# Shaping a minibinder against a fungal pirin-like protein

A lone tryptophan marks this site on a fungal pirin-like protein. It sits on a strand, and the rest of the site takes in neighbouring strands, several loops and a helical stretch rich in methionine and aromatic residues. The binder is an 83-residue miniprotein that faces it with five strands and their loops.

Target sequence: MPTYKPVKQTVVSTAQPEGAGATVRRSIGTHSLRNLDPFLMLDEFTVLQPAGFPDHPHRGFETVTYMLNGAMQHEDFAGHKGIIRPGDLQWMTAGRGIMHAEMPASDEPAHGLQLWVNLPKKDKMVKPRYQELLDKNVPRAQSPDGGVSVKVIAGESYGVKAAVLTYTPIIYLDVKMEPGKIFEQSIPENWTAFMYTLDGTVVVGSSATKVDPHTTVVLGEDGDTLKVESADKAHFVVIAGQKINEPIAQHGPFVLNDRSEIMQAFMDYEMGRNGFEGAAEWASKIGGRGGR

Starting binder: RRRYRRRLKEEKLPADSFSLSALERLVSKFGDDLELVSATGNFGHYTAVFKSNDDTEVRVYYNPDDVDDDGEIELLVMVYERE

Every structure and outcome here comes from computation, not experiment. Each candidate is made from the parent, the best design so far, and compared with it. Substitutions always refer to the binder.

## Strands and loops across the site

Q: What does E10D on strand 1 do together with V67Y in a loop?

A: The candidate ranks level with the parent and is not kept. Asp10 retains the salt bridge to target Arg259, but the shorter side chain no longer rests on Met263. Tyr67 lies against target His31, and its backbone hydrogen-bonds to His31 and Arg34.

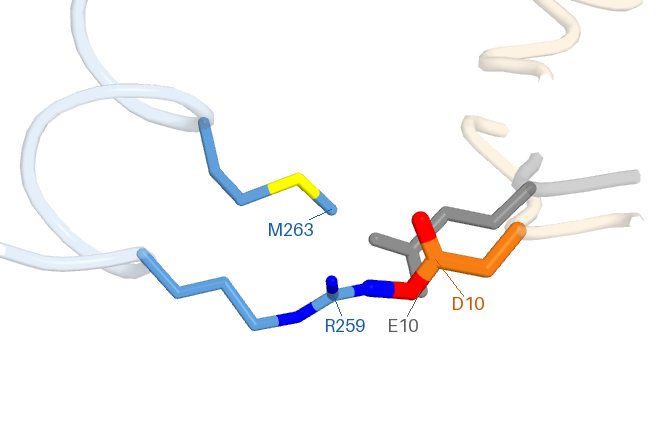
E10D near target Arg259 and Met263, with the old side chain in gray, the new one in orange and target residues in blue. Throughout, dashed lines are the polar contacts of just the one model drawn; the text follows the consensus of the predictions, so the two can differ.

Q: How does N42H on strand 2 fare?

A: Predicted binding is essentially unchanged, so the parent stays. Like asparagine, histidine lies against target Phe53 and His56 and hydrogen-bonds to His56 and the Pro54 backbone. It adds packing on Pro54, while binder Tyr46 loses its hydrogen bond to target Glu18.

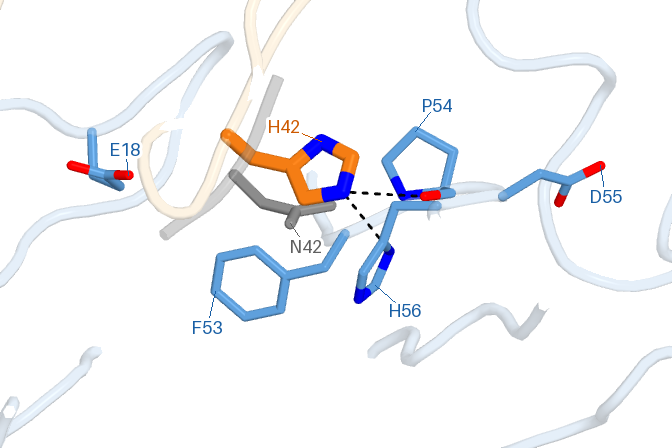
N42H with target Glu18, Phe53, Pro54 and His56.

Q: What follows from Y62N on strand 4 and L76A on strand 5?

A: The candidate ranks worse and is dropped. It has no reliably modelled binding position, so only the old contacts offer clues. Tyr62 merely grazes target His251, whereas Leu76 sits against His251, Met263 and Phe266. Alanine may be too small for that largely hydrophobic patch, though losing Tyr62 could also matter.

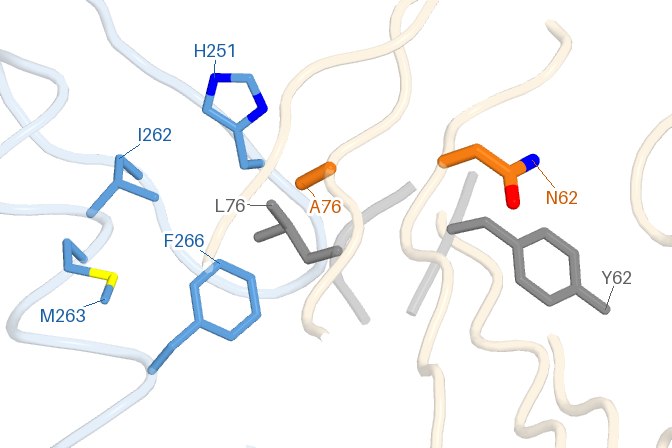
L76A and Y62N with target His251, Ile262, Met263 and Phe266.

Q: And H45Q on strand 3 with Y61R on strand 4?

A: This pair is predicted to diminish binding and is discarded. Again the binder's placement is uncertain. In the parent, His45 rests on target Pro57 and Pro253, while Tyr61 meets Phe266 and Tyr269 and hydrogen-bonds to Glu270. Flexible polar chains may be poor replacements for rings on these surfaces.

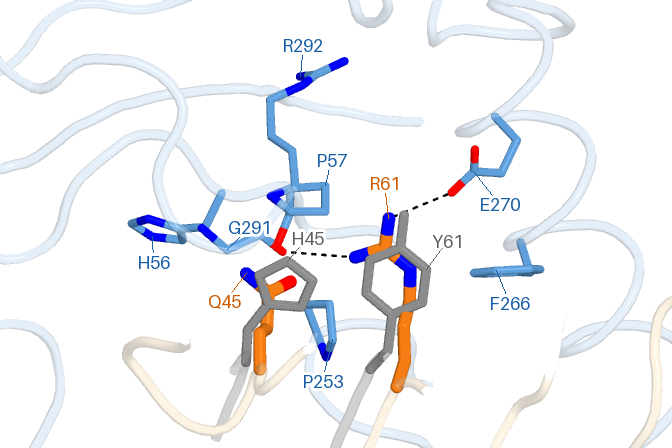
Y61R and H45Q with target Pro57, Pro253, Phe266 and Glu270.

Q: What happens with L75P on strand 5?

A: The ranking holds steady, and proline is not adopted. Leu75 only brushes target His251, and Pro75 has no lasting contact. Binder Glu74 loses its salt bridge to target Arg259, perhaps offset by new contacts from binder Tyr61, Asp65 and Val67 to target Gly252, Gln16 and His31, respectively.

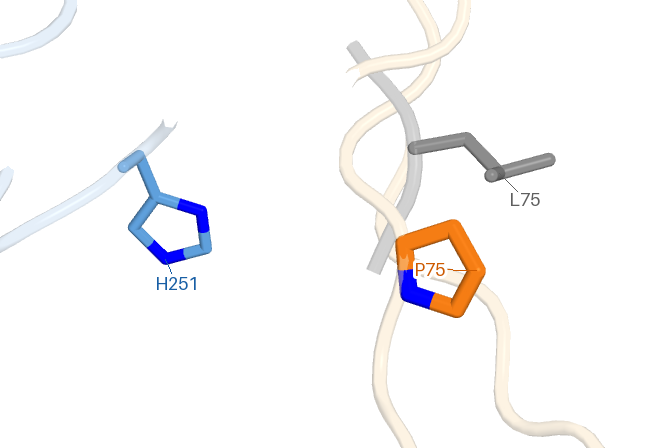
L75P beside target His251.

## Around the target's arginines and tryptophan

Q: What does the loop substitution D65E do?

A: It leaves the modelled interaction about as strong, and the parent remains. Both acids form a salt bridge with target Arg26. The longer glutamate also hydrogen-bonds to Gln16, without evident benefit.

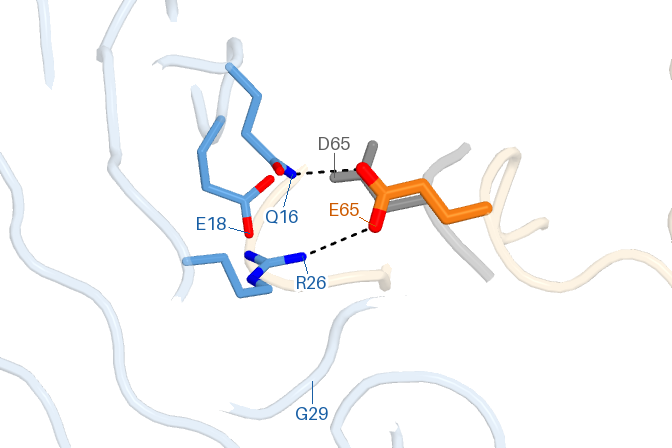
D65E with target Gln16 and Arg26.

Q: How about G41N on strand 2 and F43H in the adjoining loop?

A: The candidate ties with the parent and is set aside. Phe43 nestles among target Met41, Asp43, Phe45, Phe53, Gln114 and Trp116. Histidine keeps all but Phe45, hydrogen-bonds to Asp43 and Gln114, and reaches Arg26 through its backbone. Asn41 gains a hydrogen bond to target Glu18 as binder Tyr46 loses one. The pocket seems to tolerate a polar ring.

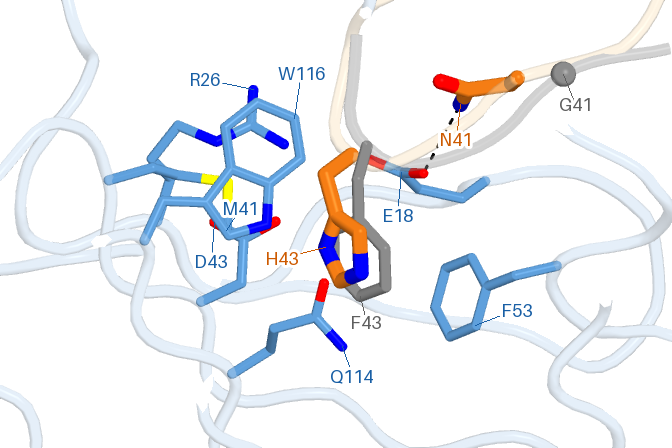
F43H and G41N with target Glu18, Asp43, Phe53, Gln114 and Trp116.

Q: What comes of D66E, also in a loop?

A: The ranking hardly moves, so Asp66 stays. Either acid pairs with target Arg34, suggesting that side-chain length matters little here.

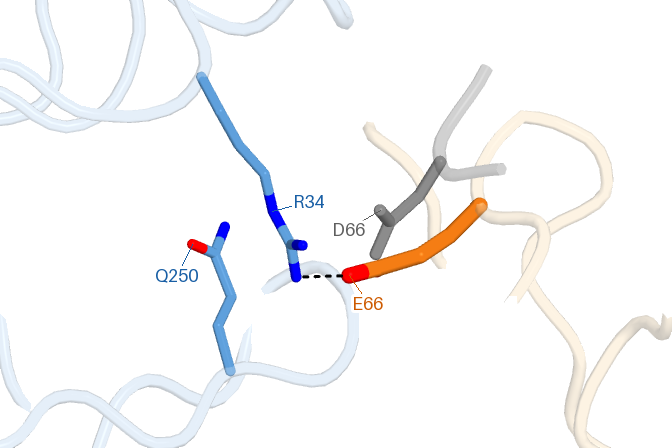
D66E with target Arg34 and Gln250.

## The Phe53 loop and the Phe266 helix

Q: What is the effect of N42L with L76M?

A: The modelled interaction gets stronger, and this candidate becomes the parent. Leu42 gives up asparagine's hydrogen bonds and its contact with target Phe53, lying instead against Gly19 and His56. Met76 stays on target Met263 and Phe266 but leaves His251. Binder Asp65 gains a backbone hydrogen bond to target His31, and Tyr46 loses its bond to Glu18. A better nonpolar fit is plausible, but neither substitution can be credited alone.

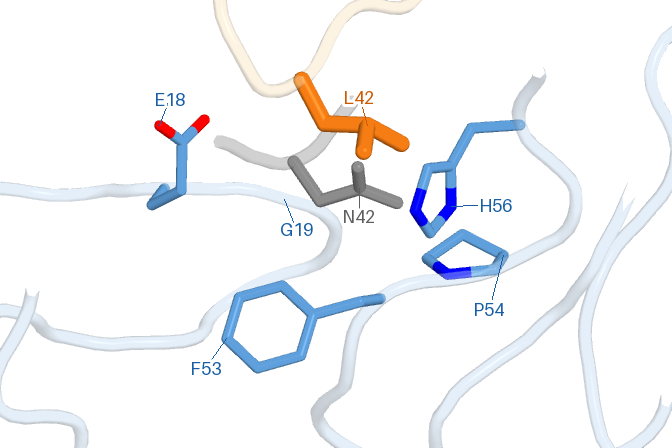
N42L with target Gly19, Phe53, Pro54 and His56.

Q: How do L8I on strand 1 and Y61F perform?

A: They rank worse and are rejected. Leu8 spans target Met263 and Met267, but isoleucine, branched closer to the backbone, reaches only Met263. Phe61 keeps target Phe266 yet loses both the packing and the hydrogen bond to Glu270. Either loss along the helix could contribute.

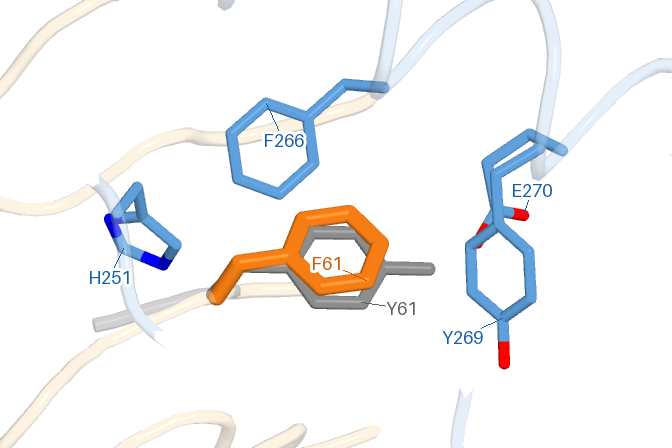
Y61F with target Phe266, Tyr269 and Glu270.

Q: What results from L42N, G44Q and Y61K?

A: The modelled interaction gets weaker, so the parent stands. Asn42 regains its hydrogen bond to the target's Pro54 backbone but leaves Gly19. Gln44, in a loop, skims several target residues, including Trp116, without settling on any. Lys61 touches target Phe266 and forms a salt bridge with Glu270, while binder Asp65 regains Arg26 but nears the like-charged Glu18. The added salt bridges do not make up for the combined changes.

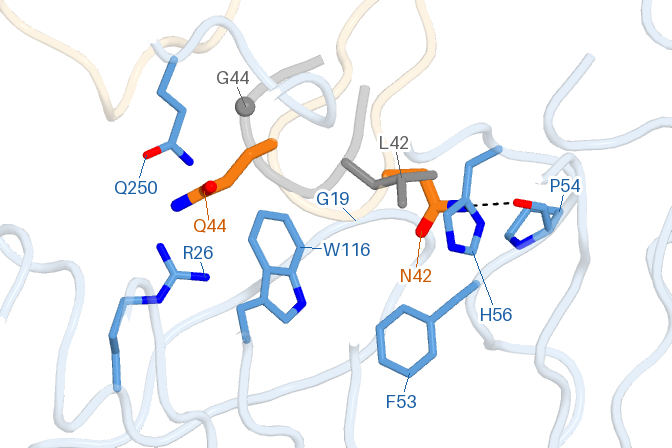
L42N and G44Q with target Gly19, Pro54, His56 and Trp116.

Q: What about G41P and F43P, with E74S on strand 5?

A: The trio is predicted to boost binding and is carried forward. Pro41 rests on target Glu18. Pro43 keeps Phe53 and His56 but gives up the contacts of Phe43 with Glu18, Met41 and Trp116. Ser74 trades the Arg259 salt bridge for hydrogen bonds to target His251. Elsewhere, binder Leu8 reaches target Phe266 and binder Arg59 pairs with Glu270. The prolines may stiffen the strand end and loop in a useful shape, though no substitution is tested separately.

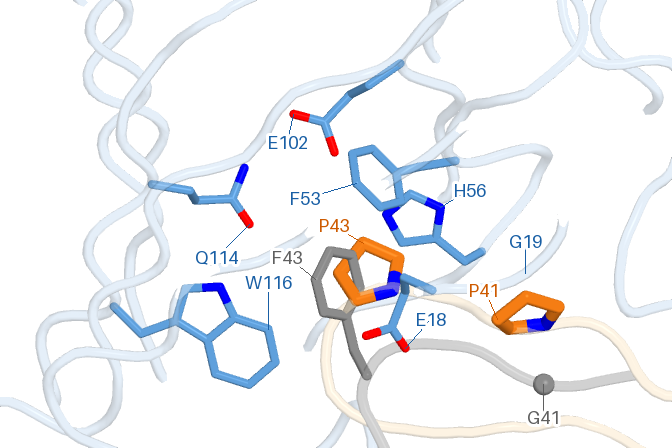
F43P and G41P with target Glu18, Phe53, His56 and Trp116.

## The helix and the target's C-terminal tail

Q: Where do S17E, in a loop, and Y61W lead?

A: This candidate ranks better and takes over as the parent. Residue 17 has no stable target contact before or after. Trp61 keeps target Phe266 and reaches Arg292, giving up Tyr269 and the Glu270 hydrogen bond. Binder Leu42 and Thr47 now engage the target's tail at Gly291, and Thr47 also meets Arg292, while binder Arg59 loses its salt bridge. The broad indole ring is the likelier contributor, but an indirect effect of Glu17 remains possible.

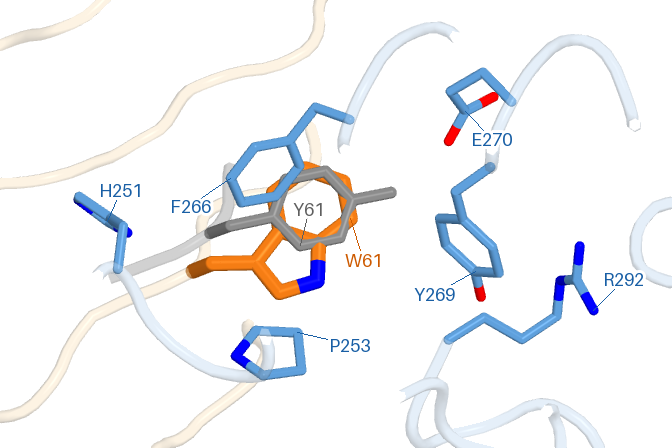
Y61W with target Phe266, Tyr269, Glu270 and Arg292.

Q: What does Y80K on strand 5 do alone?

A: Predicted binding strengthens, and the parent now carries Lys80. Tyr80 packs against target Glu270 and hydrogen-bonds to it, whereas lysine hardly reaches it. Binder Arg6 now meets Glu270, and Trp61 gains target Pro253 and Tyr269, although the hydrogen bonds from binder residues 74 and 76 to His251 disappear. Lysine's own contacts do not explain the gain. It may come from the neighbours resettling, or from positive charge near the acid.

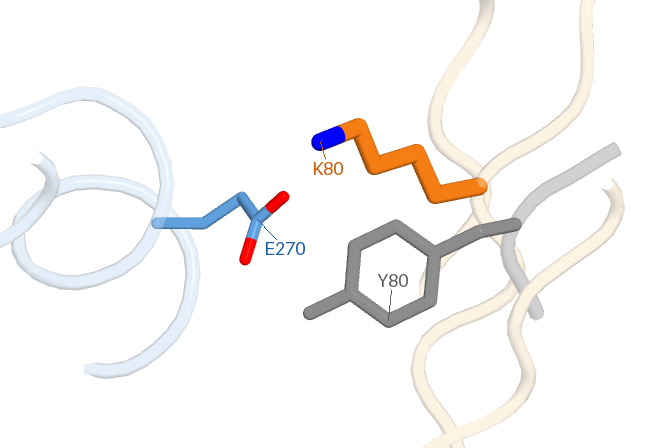
Y80K beside target Glu270.

Q: How does R59F on strand 4 fare with the loop substitution D69E?

A: The candidate ranks worse and is not retained. Phe59 still lies against target Arg292 and removes a close pairing of like charges, but loses the hydrogen bond to that residue's backbone. Binder Thr40 also lets go of target Gly290 and Gly291. Residue 69 makes no steady contact in either form. A looser hold on the tail may outweigh the new salt bridges from binder Asp66 to target Arg34 and Lys80 to Glu270.

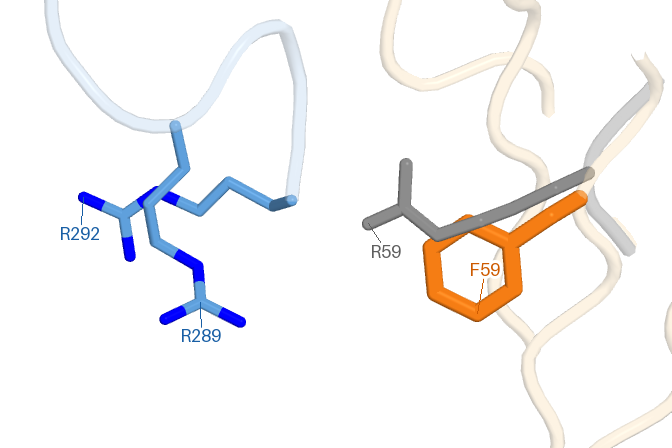
R59F with target Arg289 and Arg292.

## What the target wants

The best design carries S17E, G41P, N42L, F43P, Y61W, E74S, L76M and Y80K. It ranks far better than the start, and its interface is predicted with confidence.

Final binder: RRRYRRRLKEEKLPADEFSLSALERLVSKFGDDLELVSATPLPGHYTAVFKSNDDTEVRVWYNPDDVDDDGEISLMVMVKERE

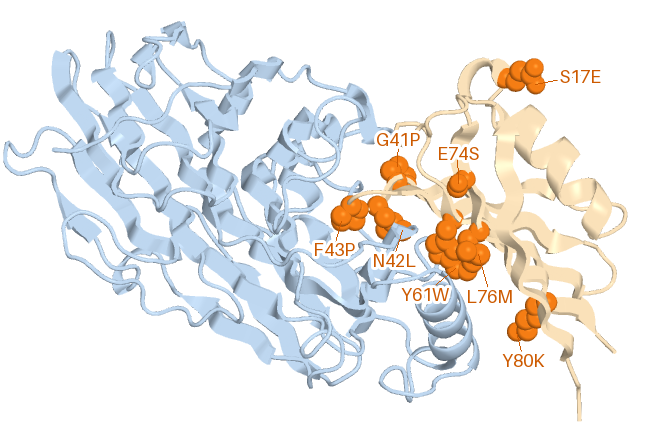
The final complex, with the target in pale blue, the binder in pale orange and side chains that differ from the start as orange spheres.

Against the target's Met263, Phe266 and Met267, the predictions favor substantial hydrophobic side chains: binder Leu8, Met76 and Met78, with a large aromatic ring at 61. Trp61 spans target Pro253, Phe266 and Tyr269, and binder His45 offers another ring to Pro253. Charges border this patch, with binder Glu10 pairing with target Arg259 and Arg6 with Glu270. Lysine is preferred to tyrosine at 80.

Near target Phe53, His56 and Trp116, the favored design presents a nonpolar Pro41–Leu42–Pro43 segment. Binder Thr40, Thr47 and Arg59 supply hydrogen bonds to the backbone of the target's tail.

The predictions argue for caution with alanine at 76, isoleucine at 8, glutamine at 44 or 45, phenylalanine at 59, and arginine, lysine or phenylalanine at 61, though each appears only alongside other substitutions. Lengthening the acids at 65 or 66 brings no predicted gain, and extra polar contacts do not reliably raise the ranking.